Nanobody design against an archaeal ribonuclease P protein component 2

An aspartate in a loop just beyond a β-strand was the most distinctive residue of this site, ringed from the start by the nanobody's CDR2. The target was ribonuclease P protein component 2 from a Candidatus Woesearchaeota archaeon. All structures and binding effects described here came from structure prediction, and none was measured in a laboratory.

Target sequence: MKLLPSLKEKKRYITFEVLADEKISQNEAYNAVELNSKRYLGSLGMAKAGFLPMNIWKNNRGIIKVSNKEIDNMKASLPLIKNINNKNVIVRSLTVSGLLNKAKSYI

Starting nanobody: EVQLVESGGGLVQPGGSLRLSCVGSGRDVNILARGWYRQAPGQEPEFLARIRLFTPAKYADSVKGRFTISRDLAKSTVYLQMDYLKPEDTAVYYCNAKDYITGEDAWGQGTQVTVSS

This is the structural model for those sequences.
């Protein structure tokens, strides 16, 4: 039998943006995204997504790494974040990239 | 490195209307406060209007009720709708982006508005 195609799960990088009238720190933003994602995917869903904050933060933009299979759920969860530490926000995905360097070009 | 480009200026008759546009570029342009100023020859710049994401828009008393600031976040563009224009509205109009944390301003190159018969 020939080797099956790779069983490795494909990963994607989501570049996200936090819009606010006040400064949002890297720690605030990534904590809010992680908490929100856990609320909407659950502990099992977070594990299946392989959620990984890339801890890159510039221009109120950051990057998370998730499995290809969970991209739509992750993107749908971001706009549900309305507040970070009592600061009004809009959180949205900007791009989905297969390569980290490509994702970094959007911040 | 926010860059701003104004457009929509021109010659208009008294009582007319004009809409100015300010397209912004730069990674953080959507989180900055955006505004409009004007400057007539020999005068200091005059604040007209400012818009933020969640705070209500602010207007100078001289234009309140006639001018309306608005924005399109998807296009990183801010507009100034100017109604009931008067000859004293003749000026170069500048858009502005302000970073309240660093105190830095970015300015466009300006667009001429002339209100004359």
């Amino acid at each position: 039998m020939k080797l099956l195609p790779s069983l490795k799960e494909k990963k994607r990088y989501i570049t996200f943006e936090v819009l606010a009238d006040e400064k949002i720190s890297q720690n605030e933003a990534y904590n809010a995204v992680e908490l929100n994602s856990k609320r909407y995917l659950g502990s099992l869903g977070m594990a299946k997504a392989g959620f990984l904050p890339m801890n890159i933060w510039k221009n109120n933009r950051g990057i998370i790494k998730v499995s290809n299979k969970e991209i739509d759920n992750m993107k749908a969860s971001l706009p549900l974040i309305k507040n970070i530490n009592n600061k009004n926000v809009i959180v949205r995905s900007l791009t989905v990239s297969g390569l980290l360097n490509k994702a970094k070009s959007y911040i | 490195e926010v860059q701003l480009v104004e457009s929509g200026g021109g010659l208009v008759q008294p009582g007319g209307s004009l809409r100015l546009s300010c397209v912004g570029s730069g990674r953080d342009v959507n989180i900055l406060a955006r505004g409009w100023y004007r400057q007539a020859p020999g005068q200091e710049p005059e604040f007209l209007a400012r818009i933020r994401l969640f705070t209500p828009a602010k207007y100078a008393d001289s234009v309140k009720g006639r001018f309306t600031i608005s924005r399109d976040l998807a296009k990183s563009t801010v507009y100034l709708q100017m109604d009931y224009l008067k000859p004293e509205d003749t000026a170069v109009y500048y858009c502005n982006a302000k970073d309240y944390i660093t105190g830095e301003d970015a300015w466009g190159q300006g667009t001429q508005v002339t209100v004359s018969s």

Numbering runs sequentially along each chain, without an antibody scheme. Binder residues 52 to 55 surrounded that aspartate, the target's Asp21, while CDR1 lay against target Leu19, Asn60, Arg61 and the C-terminus. Each round mutated the parent sequence, meaning the best design so far, and was compared with it.

Round 1 introduced Ile31Leu in CDR1, which was predicted to be beneficial and entered the parent sequence. Both side chains rested on target Leu19 and Asn60. Leucine branches farther from the backbone and may have fitted more easily, but the contacts did not explain the gain.

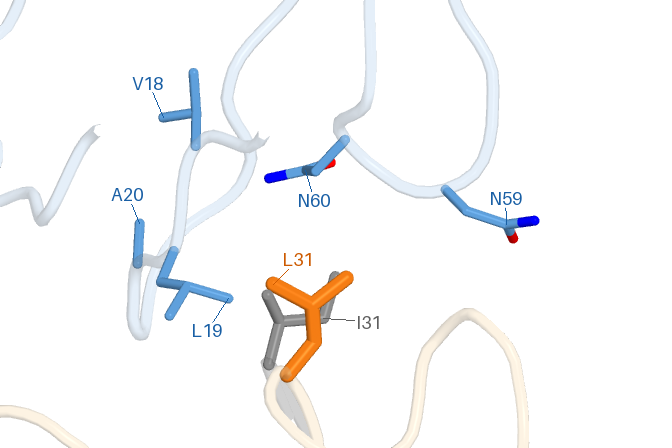
Ile31Leu near target Leu19 and Asn60, with the old side chain gray, the new one orange and target residues blue. Each close-up shows one of several predicted models, with close polar atoms joined by dashes; the text follows the consensus of the predictions, so the two can differ.

In round 2, Phe54Val and Thr55Ala in CDR2 were predicted to be strongly deleterious, and the complex could not be modelled reliably. Phe54 had covered target Asn88, Val89 and Ile90, and both residues had hydrogen-bonded to Asp21. Losing the ring, the threonine hydroxyl or both may have unseated the loop.

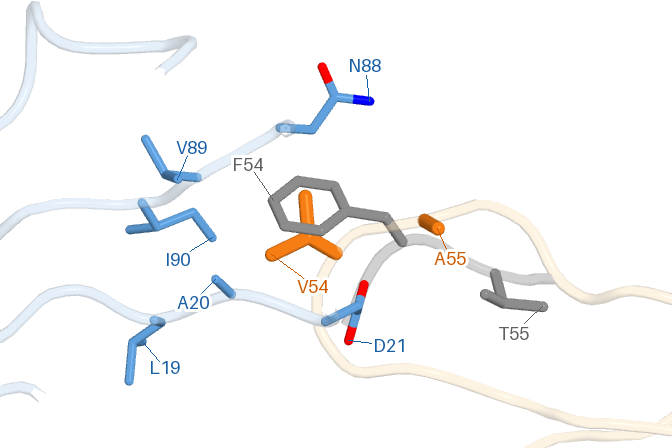
Phe54Val and Thr55Ala with target Asp21, Asn88, Val89 and Ile90.

Round 3 combined Arg27Gly in CDR1 with Thr55Ile. The predicted effect was strongly negative, with no dependable binding geometry. Arg27 had lain against target Asn59, Tyr106 and Ile107 and hydrogen-bonded to the backbone of Ser105 and Ile107. Glycine offers no such reach and isoleucine lacks threonine's hydroxyl, so either could have been responsible.

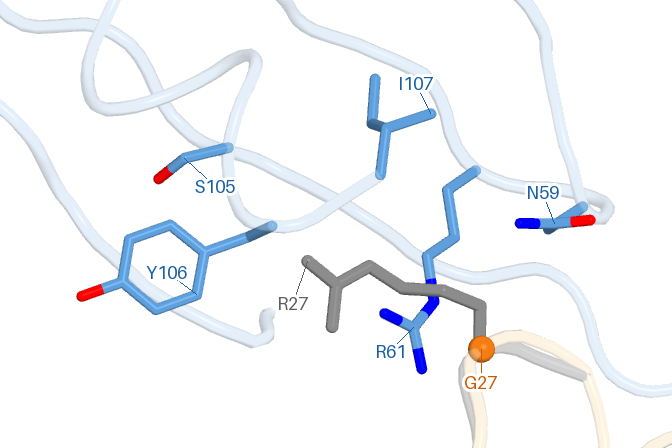
Arg27Gly with target Asn59, Arg61 and Ser105 to Ile107.

Leu31Asn, in round 4, was predicted to be neutral and was not kept. Asparagine stayed on target Leu19 and traded the Asn60 contact for hydrogen bonds to the backbone of Val18 and Ala20. These probably just offset the lost packing and the cost of stripping water from an amide.

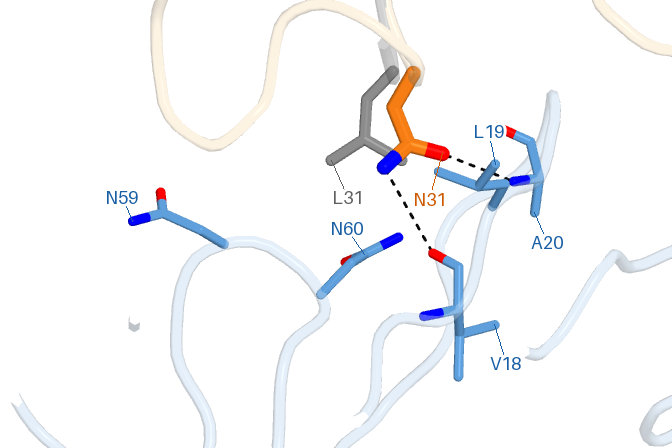
Leu31Asn with target Val18, Leu19, Ala20 and Asn60.

With the CDR1 mutations Asp28Ile and Asn30Tyr in round 5, the modelled interface deteriorated. Asp28 had grazed target Asn59, whereas isoleucine found no lasting partner. Asn30 had brushed Leu19 and Arg92, and tyrosine settled on Leu19. Binder Arg27 also left Tyr106 and the vicinity of Arg61, suggesting that the bulkier pair shifted the loop.

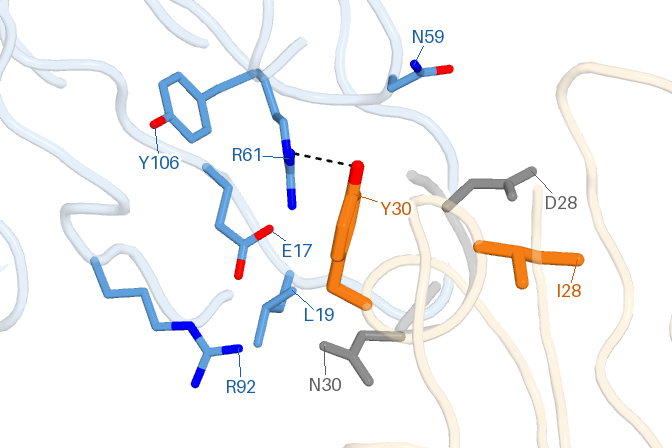
Asp28Ile and Asn30Tyr with target Leu19, Asn59 and Arg92.

Round 6 paired Asp28Lys with Ile101Glu in CDR3. The design was predicted to bind better and became the parent sequence. Lysine's longer chain lay against target Asn59, and glutamate just reached Lys23, where isoleucine had made no steady contact. Better packing or charge attraction could have helped, but the mutations were not tried separately.

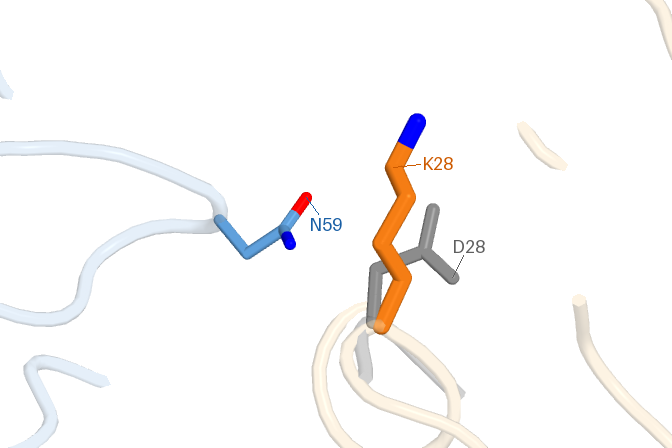
Asp28Lys beside target Asn59.

Leu53Ile and Phe54Trp, both in CDR2, were predicted to be deleterious in round 7. Isoleucine kept leucine's contacts with target Leu19 and Ala20, tryptophan added those residues to phenylalanine's partners, and the backbone bonds to Asp21 survived. The contacts thus gave no clear cause, although β-branching or a larger ring may have strained the loop.

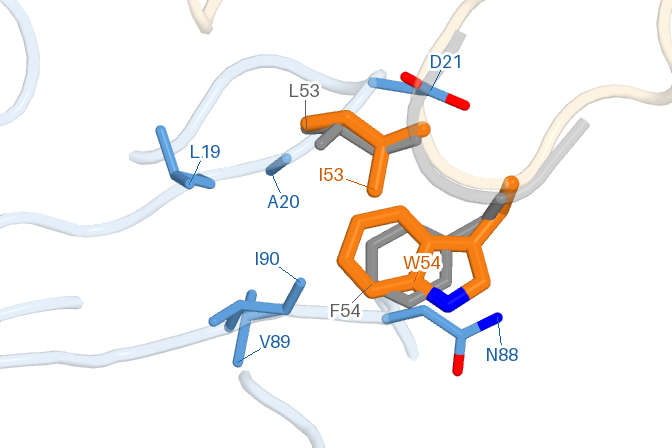
Leu53Ile and Phe54Trp with target Leu19 to Asp21 and Asn88 to Ile90.

Round 8 tried Leu31Asn with Arg52Lys in CDR2. The predicted effect was neutral, and the parent sequence stayed. Asn31 again bonded to the target backbone at Val18 and Ala20. Arg52 had formed a salt bridge and a hydrogen bond with Asp21, while lysine only leaned on it, and binder Thr55 lost its bonds there too. A long, positive side chain nearby apparently sufficed.

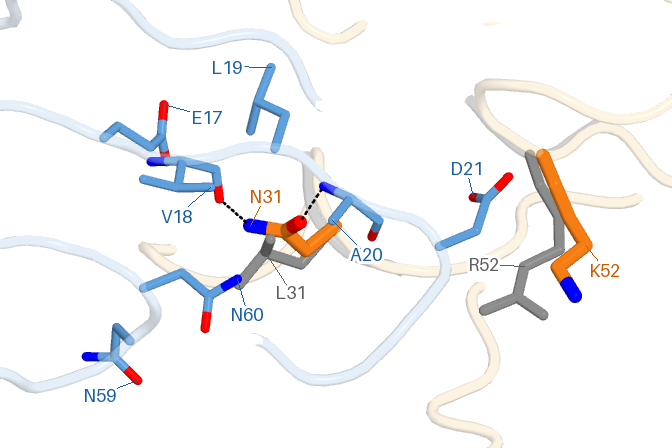
Leu31Asn and Arg52Lys with target Val18 to Asp21.

After Arg52Ser and Phe54Asn in round 9, the design was predicted to bind far worse, and its placement was uncertain. These small polar residues removed both the charge facing target Asp21 and the ring covering Val89 and Ile90, plausibly leaving CDR2 little to hold.

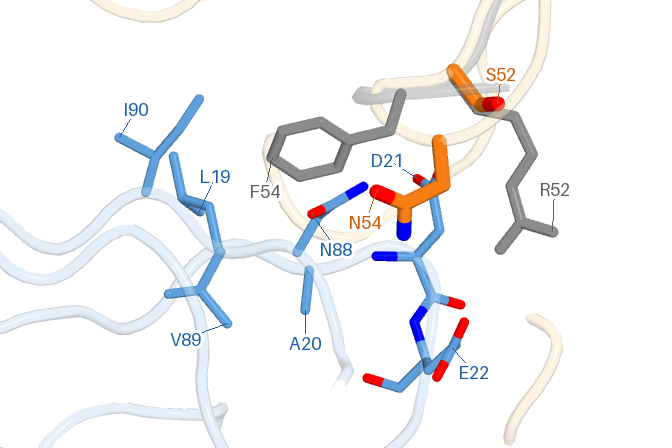
Arg52Ser and Phe54Asn laid onto the earlier design's pose, with target Asp21 and Asn88 to Ile90.

The predicted effect of Lys28Tyr and Leu53Tyr in round 10 was negative. Tyr28 added a hydrogen bond to target Asn59, but Tyr53 exchanged leucine's Ala20 contact for Ile90, and binder Arg27 came away from Asn59 and Ile107. One or both rings may have displaced their neighbours.

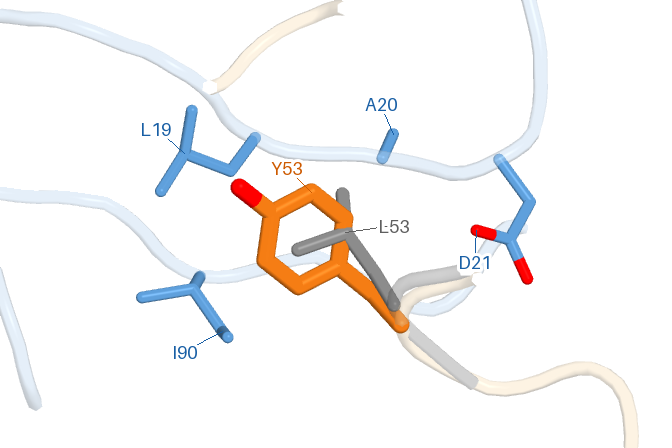
Leu53Tyr with target Leu19, Ala20, Asp21 and Ile90.

Round 11 made Arg27Asn, which was predicted to be neutral and was set aside. Asparagine gave up target Asn59, Ser105 and Tyr106 but kept Ile107. It also hydrogen-bonded to Arg61, where arginine had placed one positive charge near another. Relief of that repulsion may have balanced the shorter reach.

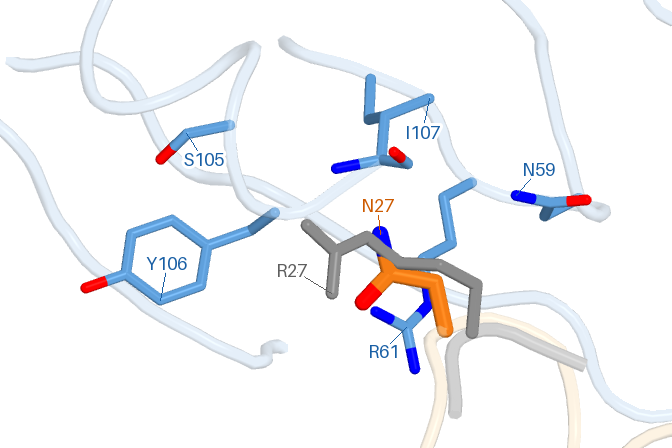
Arg27Asn with target Asn59, Arg61 and Ser105 to Ile107.

The CDR1 pair Gly26Thr and Arg27Trp came in round 12, and the modelled interface deteriorated sharply. Neither residue at position 26 engaged the target consistently. Tryptophan lay on Asn59 and Arg61 but lost the backbone bond to Arg61 and the hold on the C-terminus, while binder Thr55 let go of Asp21. The bulky indole, or the loss of glycine's flexibility, may have shifted the binder.

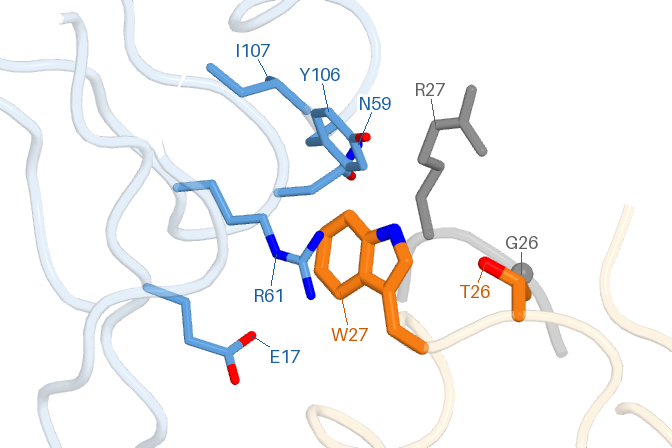
Gly26Thr and Arg27Trp, with the old binder laid onto the new pose near target Asn59, Arg61 and Ile107.

In round 13, Asn30Glu left predicted binding essentially unchanged and was dropped. Like asparagine, glutamate rested on target Leu19. It formed no salt bridge with nearby Arg92, so its charge seemed to go unused.

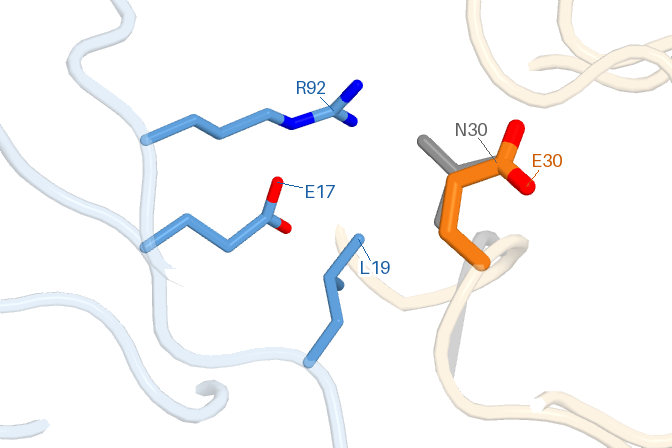
Asn30Glu with target Glu17, Leu19 and Arg92.

Round 14 brought Arg27Ile and Asn30Asp. The modelled interface improved, and both joined the parent sequence. Isoleucine nestled against target Asn59, Arg61 and Ile107, keeping the backbone bond to Arg61 without the charge repulsion. Aspartate stayed on Leu19 and gained a salt bridge to Arg92. Both suited this basic patch, though their shares of the gain were unknown.

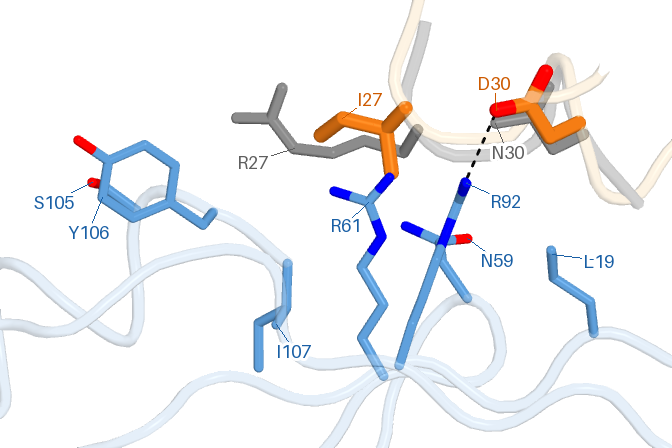
Arg27Ile and Asn30Asp with target Leu19, Asn59, Arg61, Arg92 and Ile107.

Leu53Gly, alone in round 15, was predicted to be severely deleterious, and no trustworthy complex emerged. Leucine had covered target Leu19 and Ala20 while its backbone bonded to Asp21. Glycine probably both emptied that hydrophobic contact and loosened the loop.

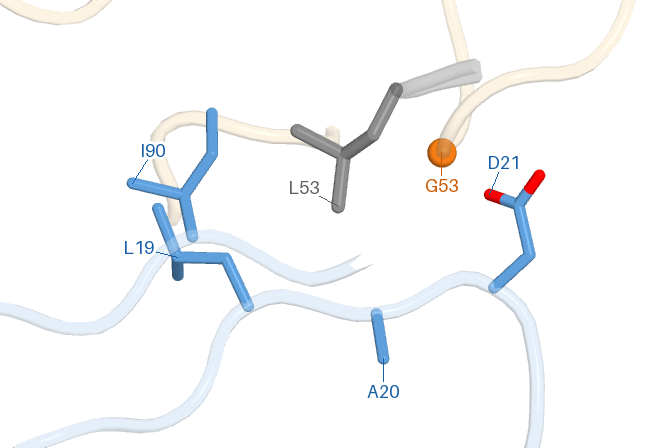
Leu53Gly with target Leu19, Ala20 and Asp21.

Round 16 tested Lys28Thr and Thr55Tyr, and the design was predicted to bind worse. Thr28 still met target Asn59. Tyr55, however, merely lay against Asp21, without threonine's backbone and side-chain hydrogen bonds, and binder Phe54 packed there no longer. Position 55 was the likelier cause, though it was not isolated.

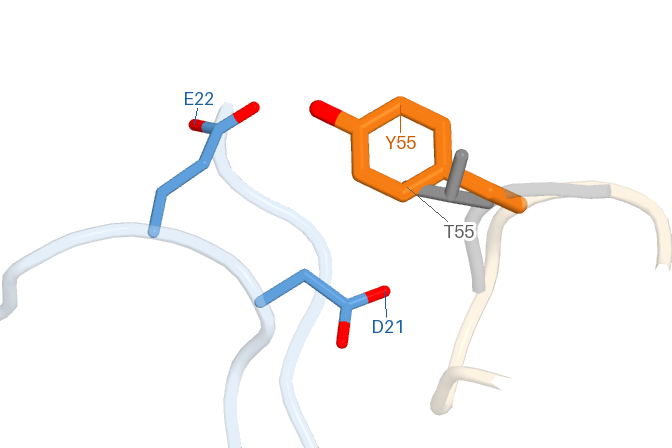
Thr55Tyr with target Asp21 and Glu22.

For Ile27Trp and Asp30Leu in round 17, the predicted effect was strongly negative. Tryptophan retained only target Asn59, losing Arg61 and Ile107, and leucine stayed on Leu19 but could not pair with Arg92. Binder Lys28 and framework Leu73 also lost contact. As in round 12, tryptophan may have been too large to seat CDR1.

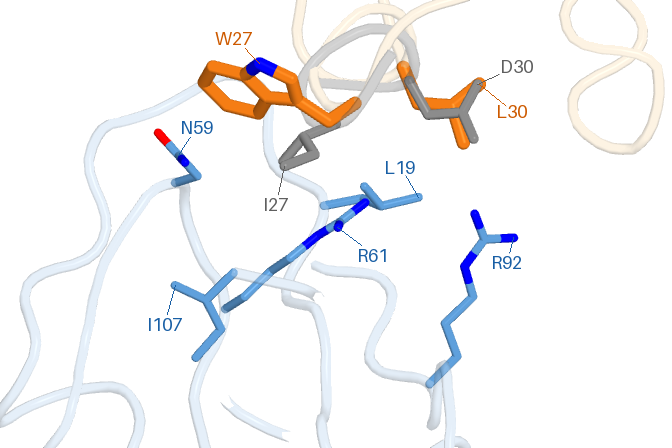
Ile27Trp and Asp30Leu with target Leu19, Asn59, Arg61, Arg92 and Ile107.

Round 18 introduced Arg52Asn, which was predicted to be deleterious. Arginine's salt bridge and hydrogen bond to target Asp21 gave way to a glancing contact. Given that lysine had been tolerated, asparagine probably lacked the necessary length, charge or both.

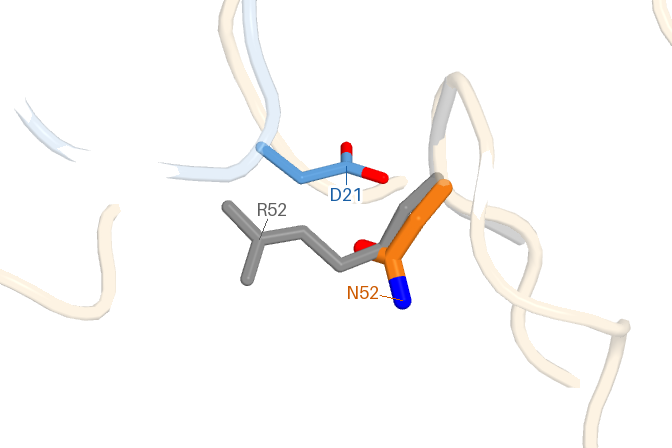
Arg52Asn beside target Asp21.

The best design came from round 14 and carried Arg27Ile, Asp28Lys, Asn30Asp, Ile31Leu and Ile101Glu. It was predicted to bind far better than the starting nanobody, with a confidently modelled interface in which Glu101 now formed a salt bridge with target Lys23.

Final nanobody: EVQLVESGGGLVQPGGSLRLSCVGSGIKVDLLARGWYRQAPGQEPEFLARIRLFTPAKYADSVKGRFTISRDLAKSTVYLQMDYLKPEDTAVYYCNAKDYETGEDAWGQGTQVTVSS

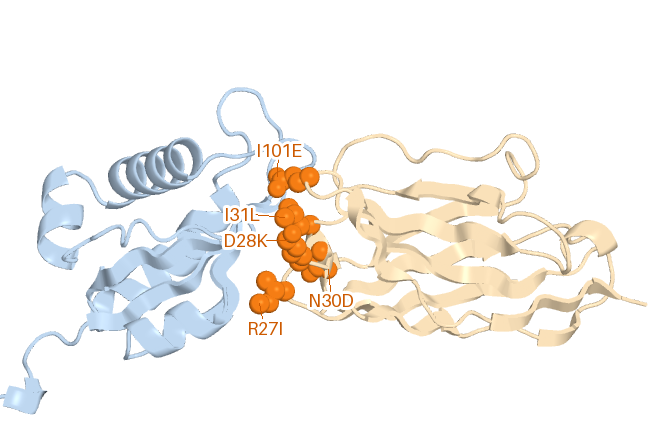
The final complex, with the target pale blue, the binder pale orange and side chains that differ from the start as orange spheres.

The predictions favored keeping the original CDR2 around target Asp21: a long, positive residue at binder position 52, leucine at 53 on Leu19 and Ala20, phenylalanine at 54 over Asn88 to Ile90, and a small hydroxyl side chain at 55. In CDR1 they favored a medium-sized, uncharged residue at 27 beside target Arg61 and Ile107, and leucine at 31 on Leu19, with asparagine an even trade. The best design also placed lysine at 28 against Asn59, aspartate at 30 toward Arg92 and glutamate at 101 toward Lys23, each gained as part of a pair. The predictions argued against glycine at 53, asparagine at 52 and, on the evidence of paired mutations, tryptophan at 27, smaller residues at 54 and added bulk in CDR2.